The starting design is a 93-residue minibinder that lays two helices against a largely helical face of its target, 7-carboxy-7-deazaguanine synthase from an unclassified member of the Armatimonadota.

Target sequence: MQAHGPRGWIHEIFTSVQGEGIYCGCCHTFVRFARCNLECDYCDTPTSREPHPDVCRVEPEPGTGRFEELANPLTARQVTEACASLPARVAALTGGEPLLQHEFLAELMREMKERGCSTYLETNGTLWEELGGVVGMTDVIAMDIKLPSSTGGAAMWDDHERFLRIASGSEVFVKAVVDARTSEDEMDRCCEIVVAVDRRIPLVIQPVSGAAIEGRKLMALQRRALERLEDVRVIPQVHKVLGIM

Starting binder sequence: MEEEELDEELEEEARRLRRIRKILEDITKEFGDALIELEAAKESGKIPPEEYERRLELILEFYEFLRHFSRFYRRFMREYERRRRRRRRRRRR

Modelled complex:
Amino acid sequence: MQAHGPRGWIHEIFTSVQGEGIYCGCCHTFVRFARCNLECDYCDTPTSREPHPDVCRVEPEPGTGRFEELANPLTARQVTEACASLPARVAALTGGEPLLQHEFLAELMREMKERGCSTYLETNGTLWEELGGVVGMTDVIAMDIKLPSSTGGAAMWDDHERFLRIASGSEVFVKAVVDARTSEDEMDRCCEIVVAVDRRIPLVIQPVSGAAIEGRKLMALQRRALERLEDVRVIPQVHKVLGIM
Amino acid sequence: MEEEELDEELEEEARRLRRIRKILEDITKEFGDALIELEAAKESGKIPPEEYERRLELILEFYEFLRHFSRFYRRFMREYERRRRRRRRRRRR
């Protein structure tokens, strides 16, 4: 075994409160992967699409806004050692899209699990082929289903369904970002994907931050989804409400 | 003493399940590689659409199995942890 497995490109590493999904409020260390295969209209981190950042910024003391730099690309060992000094026992592997670097992601997850750290994958839910070899090492998958009305792009329903079939090999929940344009047909299609795999998989309806969407509409979408699914939650981006990273 | 013997059996079962999970991680990697190879064969025109779909469904049956194993594993480990907490509380008295 080589001590230097595949290297990866990471924008930043920091510990904060998880603000999205069913683990909202938990203390997570975020590892933000470079590169994304999508250009969603609502993307909060468009700089994450930069494929080869020169440095990875690490915040050694949570919430201070003070960063130290590591040169990219990094080994899995370098990333896990950066995380070892931080307080969270869960690594939220996010980005861009971590599965674009799936070989590095797999090595990183293996290293993290050997150190007793839980692996939490945040993903746009499209690269189902790349997920296939990684899902066994993933403790939780926070998967998007990208609604065309809110992303501005083409529908990816078939990719999402295949992704969820594979992702259900781990604990998985689904997140759909909604806004005023979200249609009932889109919500129905999202629910059909979940039902086809397991109607107990939680669906999180997440309103776009800063967009005006009526609470009545959010409640209507939730009630419609509950006609087919067992666990439907409306959860905003809590970290934006709290003014933290 | 019956509780002590049951606790030892639970510990042995937990270790066995962790070993099985580890083996499944390696098997999962092999199926992931097979999935990527199948997609490459489709994109290169090496495989007819009907054969592609058949092979894809066979590979996806593994992930369906993995889903069932993972649910069982999580239920077992929750029970194991619950028993460990009760045991630790009794010993602290």

The binder's first helix runs from a salt bridge between its Arg21 and target Asp139 toward target Trp128 and Glu129. On its second helix, Glu53 and Glu57 pair with target Arg162 and Arg165, while Tyr63 rests on target Gly132, Val135 and Ile166. All structures and binding changes described here are computed predictions, not measurements. Each candidate mutates the best binder so far, called the incumbent.

Glu39Ile replaces a first-helix glutamate that lies against target Trp128 and Glu129, close to the latter's negative charge. This form of the binder is predicted to grip the target far less tightly. Isoleucine touches the same residues, while binder Tyr52 loses its hydrogen bond to target Arg162. Removing the like charge is apparently not enough, and a rigid, branched side chain may fit poorly here.

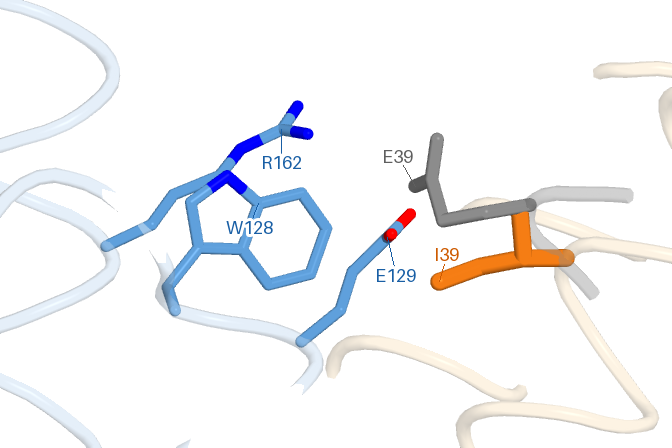
Glu39Ile is shown near target Trp128, Glu129 and Arg162, with the old side chain gray, the new one orange and target residues blue. Only one of the repeated predictions is pictured each time, with dashes for its possible hydrogen bonds; the text counts only contacts that most of the models share.

Arg67Lys alters a second-helix arginine that rests on target Ser168 and hydrogen-bonds to it. Relative to the incumbent, the mutation makes the modelled interaction much weaker. The candidate cannot be placed reliably on the target, suggesting that positive charge alone does not replace arginine's reach and hydrogen-bonding geometry.

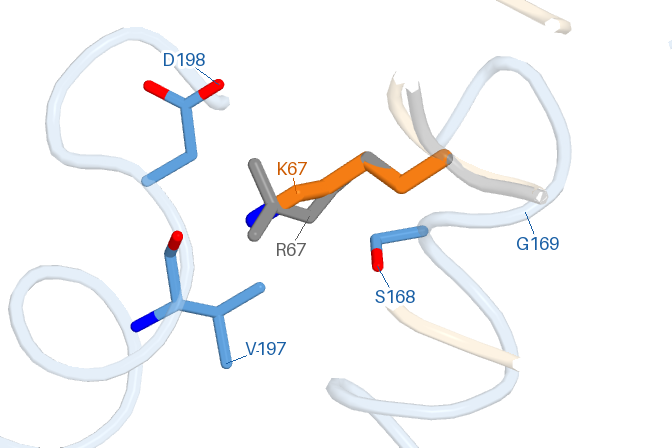
Arg67Lys is overlaid on the incumbent's pose near target Ser168, Gly169, Val197 and Asp198.

Ile36Arg changes a first-helix residue in contact with target Glu129. With this mutation included, the binder is expected to track the incumbent closely. Arginine keeps that contact but forms no salt bridge, and binder Tyr52 and Leu56 lose their respective contacts with target Arg162 and Trp128. A nearby opposite charge seems to bring no net benefit.

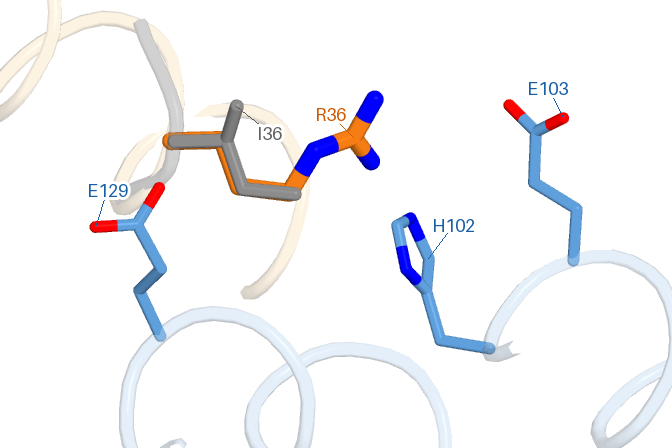
Ile36Arg is shown with target His102, Glu103 and Glu129.

Arg67Asn puts a short amide in place of the arginine bonded to target Ser168. For target binding, the computed result is a loss relative to the incumbent. Asparagine still touches the serine but lacks the hydrogen bond, plausibly because it cannot reach as arginine does.

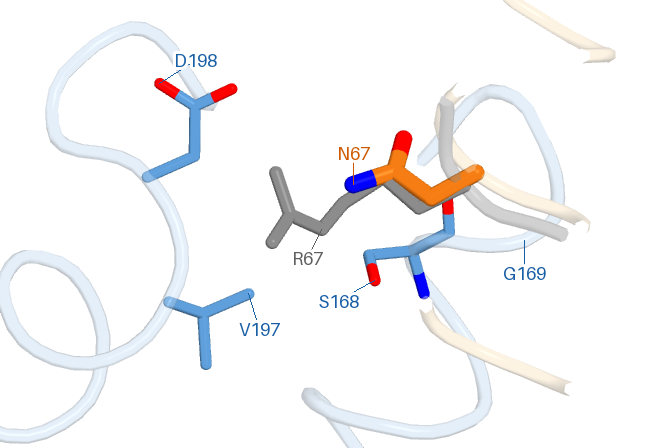
Arg67Asn appears beside target Ser168, Gly169, Val197 and Asp198.

Glu25Asp shortens a first-helix side chain that leans on target Met137. The resulting binder is predicted to hold the target much less tightly. Aspartate only grazes target Gly136, and the hydrogen bond from binder Tyr52 disappears. Since the charge is unchanged, shorter reach or aspartate's lower helix propensity is a likely cause.

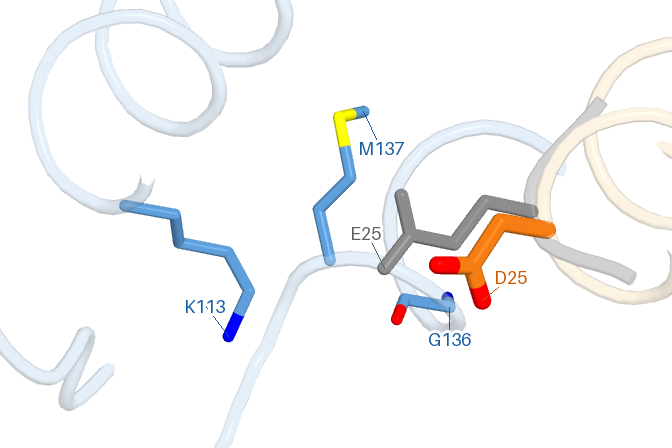
Glu25Asp is shown with target Lys113, Gly136 and Met137.

Lys22Glu reverses the charge of a first-helix residue with no persistent target contact. The modelled interaction is neither stronger nor weaker than the incumbent's. Glutamate also stays unengaged, which probably explains the tolerance, although binder Thr28 now meets target Gly136.

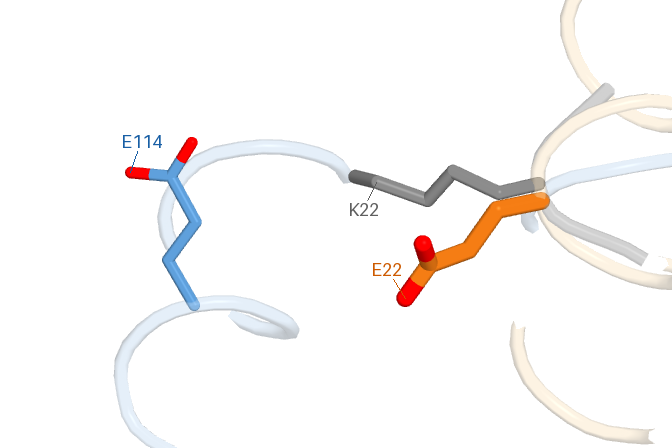
Lys22Glu is shown with target Glu114.

Leu35Gln introduces a polar amide where a first-helix leucine sits against target Glu129. With glutamine present, the binder is expected to fall far short of the incumbent. No well-defined binding arrangement emerges, so new contacts cannot be assigned. Leucine's nonpolar surface may help seat this helix, whereas an amide would need hydrogen-bond partners.

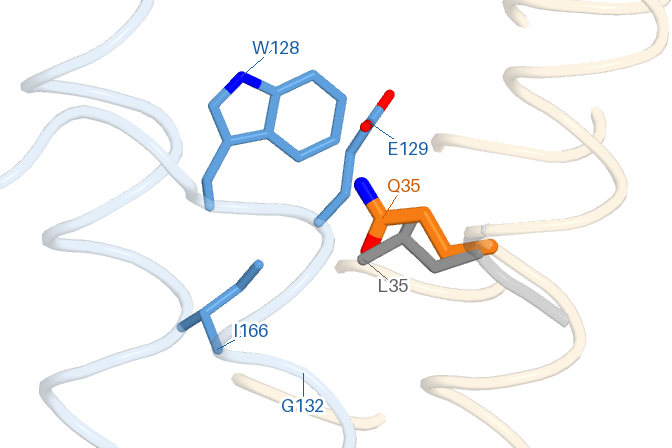
Leu35Gln is overlaid on the incumbent's pose near target Trp128, Glu129, Gly132 and Ile166.

Leu60Gln makes the same exchange on the second helix, where leucine contacts target Arg165 and Ile166. The prediction for binding is a loss against the incumbent. Glutamine hydrogen-bonds to target Arg165 but gives up the packing, and the binder shifts, with its Arg21 gaining a salt bridge to target Glu114. The new polar contacts apparently do not repay the lost hydrophobic one.

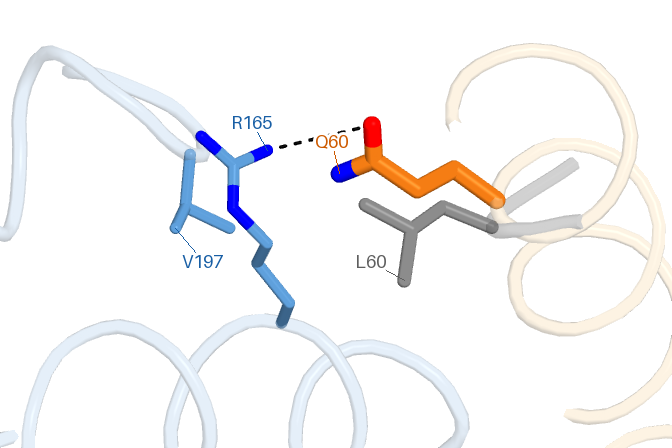
Leu60Gln is shown near target Arg165 and Val197, with the incumbent overlaid on the new pose.

Leu66Thr replaces a second-helix leucine lying over Gly169 in a target loop. This form is predicted to grip less tightly. Threonine scarcely reaches the glycine, although binder Glu64 and Arg74 gain salt bridges to target Arg165 and Glu171. Glycine leaves its backbone exposed, and leucine probably covers that surface better than a small polar residue does.

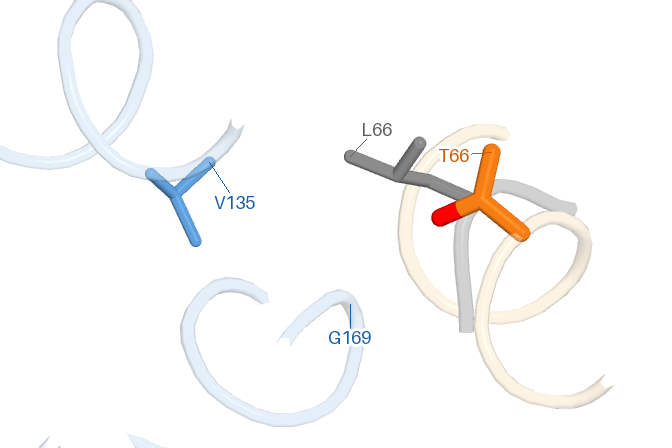
Leu66Thr appears with target Val135 and Gly169.

Gly32Pro alters a first-helix position that lightly brushes target Glu129, Gly132 and Gly133. Compared with the incumbent, the computed interaction becomes far weaker. The binder's placement is uncertain. Proline adds bulk and removes a backbone hydrogen-bond donor, so it could crowd this close approach, distort the helix, or both.

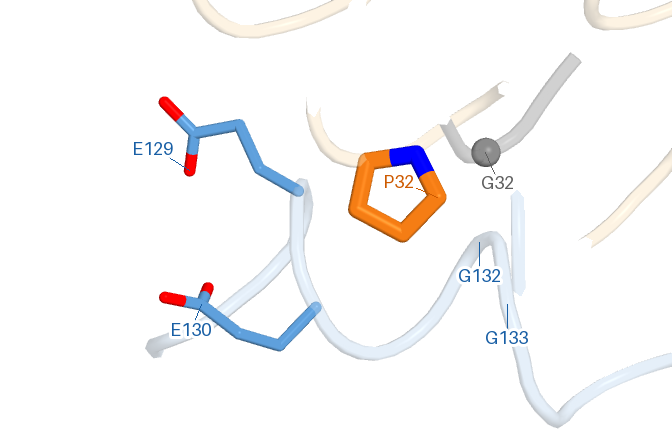
Gly32Pro is shown with target Glu129, Glu130, Gly132 and Gly133.

Glu25Gln keeps the length but removes the charge of the side chain touching target Met137. A binder carrying it is expected to perform much like the incumbent. Glutamine settles against target Gly136 and hydrogen-bonds to its backbone. Taken with the aspartate candidate, this suggests that length matters more than charge here. Binder Tyr52 again loses its hydrogen bond, so that loss alone is unlikely to explain the earlier large declines.

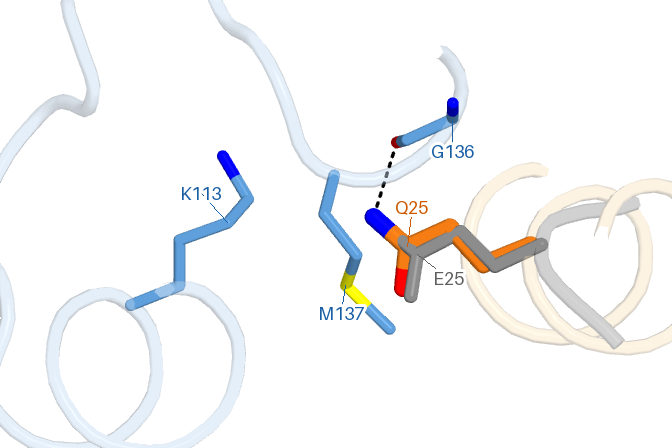
Glu25Gln appears beside target Lys113, Gly136 and Met137.

Leu66Phe substitutes an aromatic ring for the leucine covering target Gly169. In predicted binding, the candidate loses ground to the incumbent. Phenylalanine finds no lasting contact, and the pose shifts so that binder Glu25 leaves target Met137 for a salt bridge with target Lys113. The ring may be too bulky to sit where leucine does.

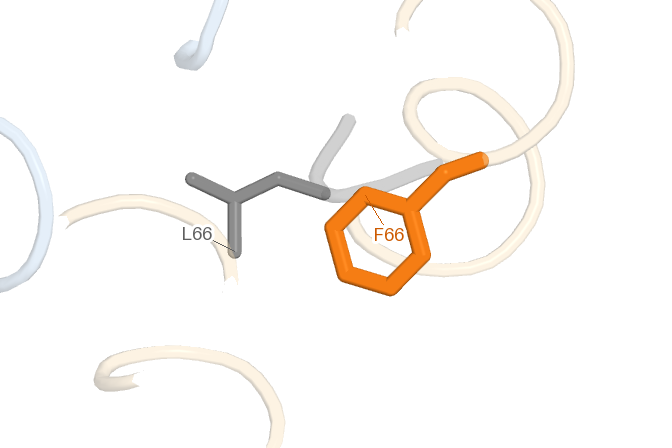
Leu66Phe is shown with the incumbent overlaid on the new pose and no target residue near enough to draw.

Glu39Tyr exchanges the glutamate beside target Trp128 and Glu129 for a neutral aromatic residue. This form is modelled to grip about as tightly as the incumbent. Of those two target residues, tyrosine touches only Glu129. Any relief from charge repulsion may be offset by the cost of accommodating the ring.

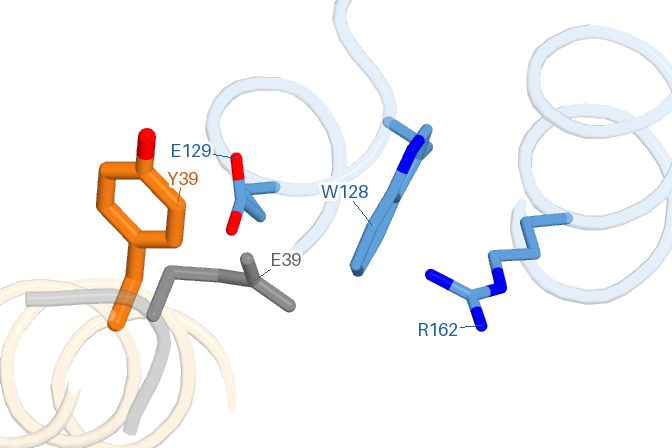
Glu39Tyr is shown with target Trp128, Glu129 and Arg162.

Leu66Met places a flexible, unbranched side chain at the contact with target Gly169. Relative to the incumbent, the predicted interaction is weaker. Methionine only skims the glycine, and the binder shifts, again pairing its Glu25 with target Lys113. Together, the threonine, phenylalanine and methionine candidates point to a preference for leucine's shape beyond simple hydrophobicity.

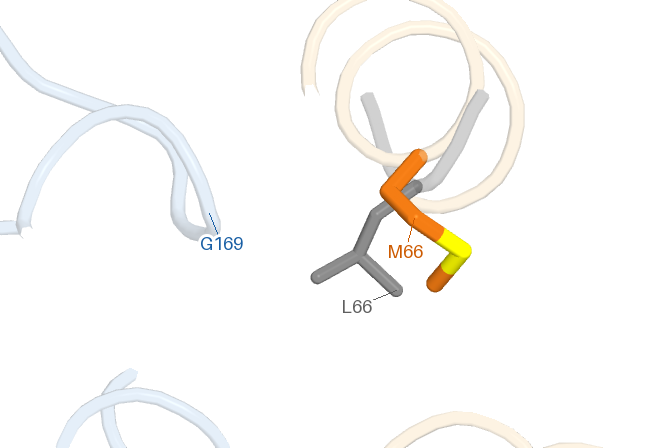
Leu66Met is shown near target Gly169, with the incumbent overlaid on the new pose.

Glu39Gly removes the side chain that contacts target Trp128 and the like-charged Glu129. With this mutation, the binder is expected to outbind the incumbent, and it replaces the starting design in that role. Glycine makes only a glancing contact with target Glu129, while binder Glu25 and Tyr52 lose their contacts with target Met137 and Arg162. A plausible reading is that glycine relieves the repulsion without leaving anything bulky to accommodate, unlike isoleucine or tyrosine.

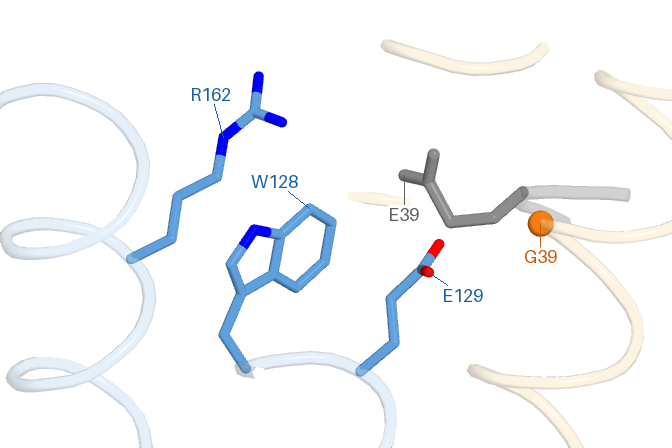
Glu39Gly appears with target Trp128, Glu129 and Arg162.

Gly32Thr, added to Glu39Gly, gives a side chain to the position that now just brushes target Gly132 and Gly133. The computed result is a large loss of binding relative to the incumbent. As with proline, no dependable pose is found. There may be little room opposite the target's glycines, and threonine's branching also suits helices poorly.

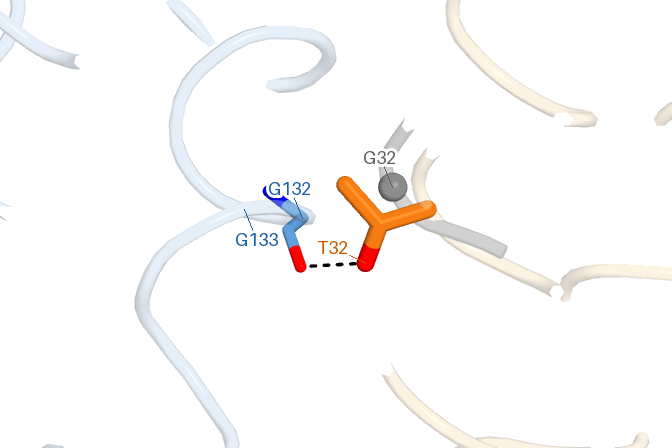
Gly32Thr is shown with target Gly132 and Gly133.

Leu60Phe, also added to Glu39Gly, enlarges the nonpolar residue resting on target Arg165 and Ile166. This form is predicted to grip the target more tightly and becomes the incumbent. Phenylalanine keeps both contacts and extends to target Trp128 and Arg162. Binder Glu25 regains target Met137, and binder Ser70 now presses against target Gly169. The ring probably fills the space among the tryptophan, the isoleucine and the arginine stems more fully, extending the packing that glutamine gives up.

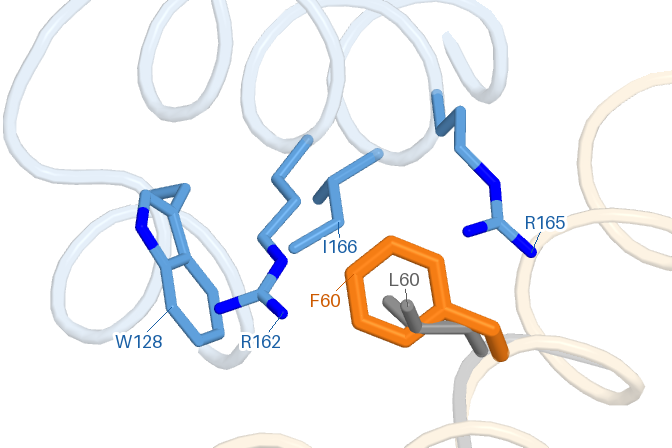
Leu60Phe is shown with target Trp128, Arg162, Arg165 and Ile166.

The best design overall is Glu39Gly+Leu60Phe, which has a confidently modelled interface and is predicted to bind far better than the starting design.

Final binder sequence: MEEEELDEELEEEARRLRRIRKILEDITKEFGDALIELGAAKESGKIPPEEYERRLELIFEFYEFLRHFSRFYRRFMREYERRRRRRRRRRRR

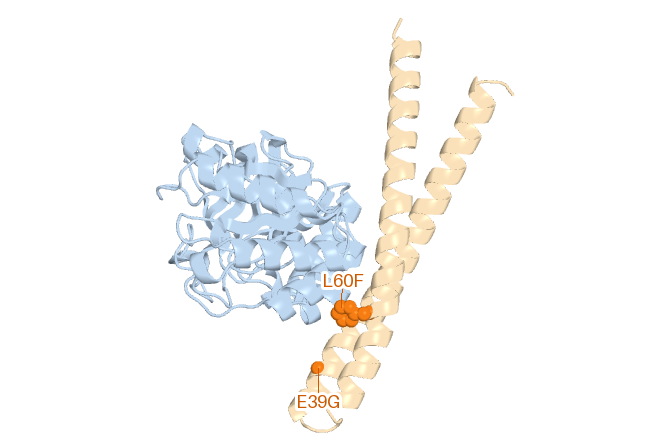
The final complex is shown with the target pale blue, the binder pale orange and the Glu39Gly and Leu60Phe sites as orange spheres.

The predictions favor a binder whose second helix covers the patch around target Trp128 and Ile166 with nonpolar side chains. Binder position 60 does best with phenylalanine and suffers with a polar amide. Along the adjoining target loop, binder position 66 prefers leucine over smaller, aromatic or more flexible replacements, and position 67 prefers arginine over lysine or asparagine, although the final model retains only its packing against target Ser168. Binder Leu56, Tyr63 and Ser70 keep their contacts in that model, as do the salt-bridging Arg21, Glu53 and Glu57, but no mutation tests their contributions.

On the binder's first helix, the predictions favor glycine at position 32, opposite target Gly132 and Gly133, and at position 39, beside target Glu129. They also favor the length of glutamate or glutamine at position 25, and leucine over glutamine at position 35, even though that leucine is not among the final model's main contacts. Positions 22 and 36 tolerate the charge changes tried. The choices to avoid are proline or threonine at 32, isoleucine at 39, aspartate at 25, and trading well-fitted nonpolar packing for polar groups, since extra hydrogen bonds and salt bridges do not by themselves improve predicted binding to this surface.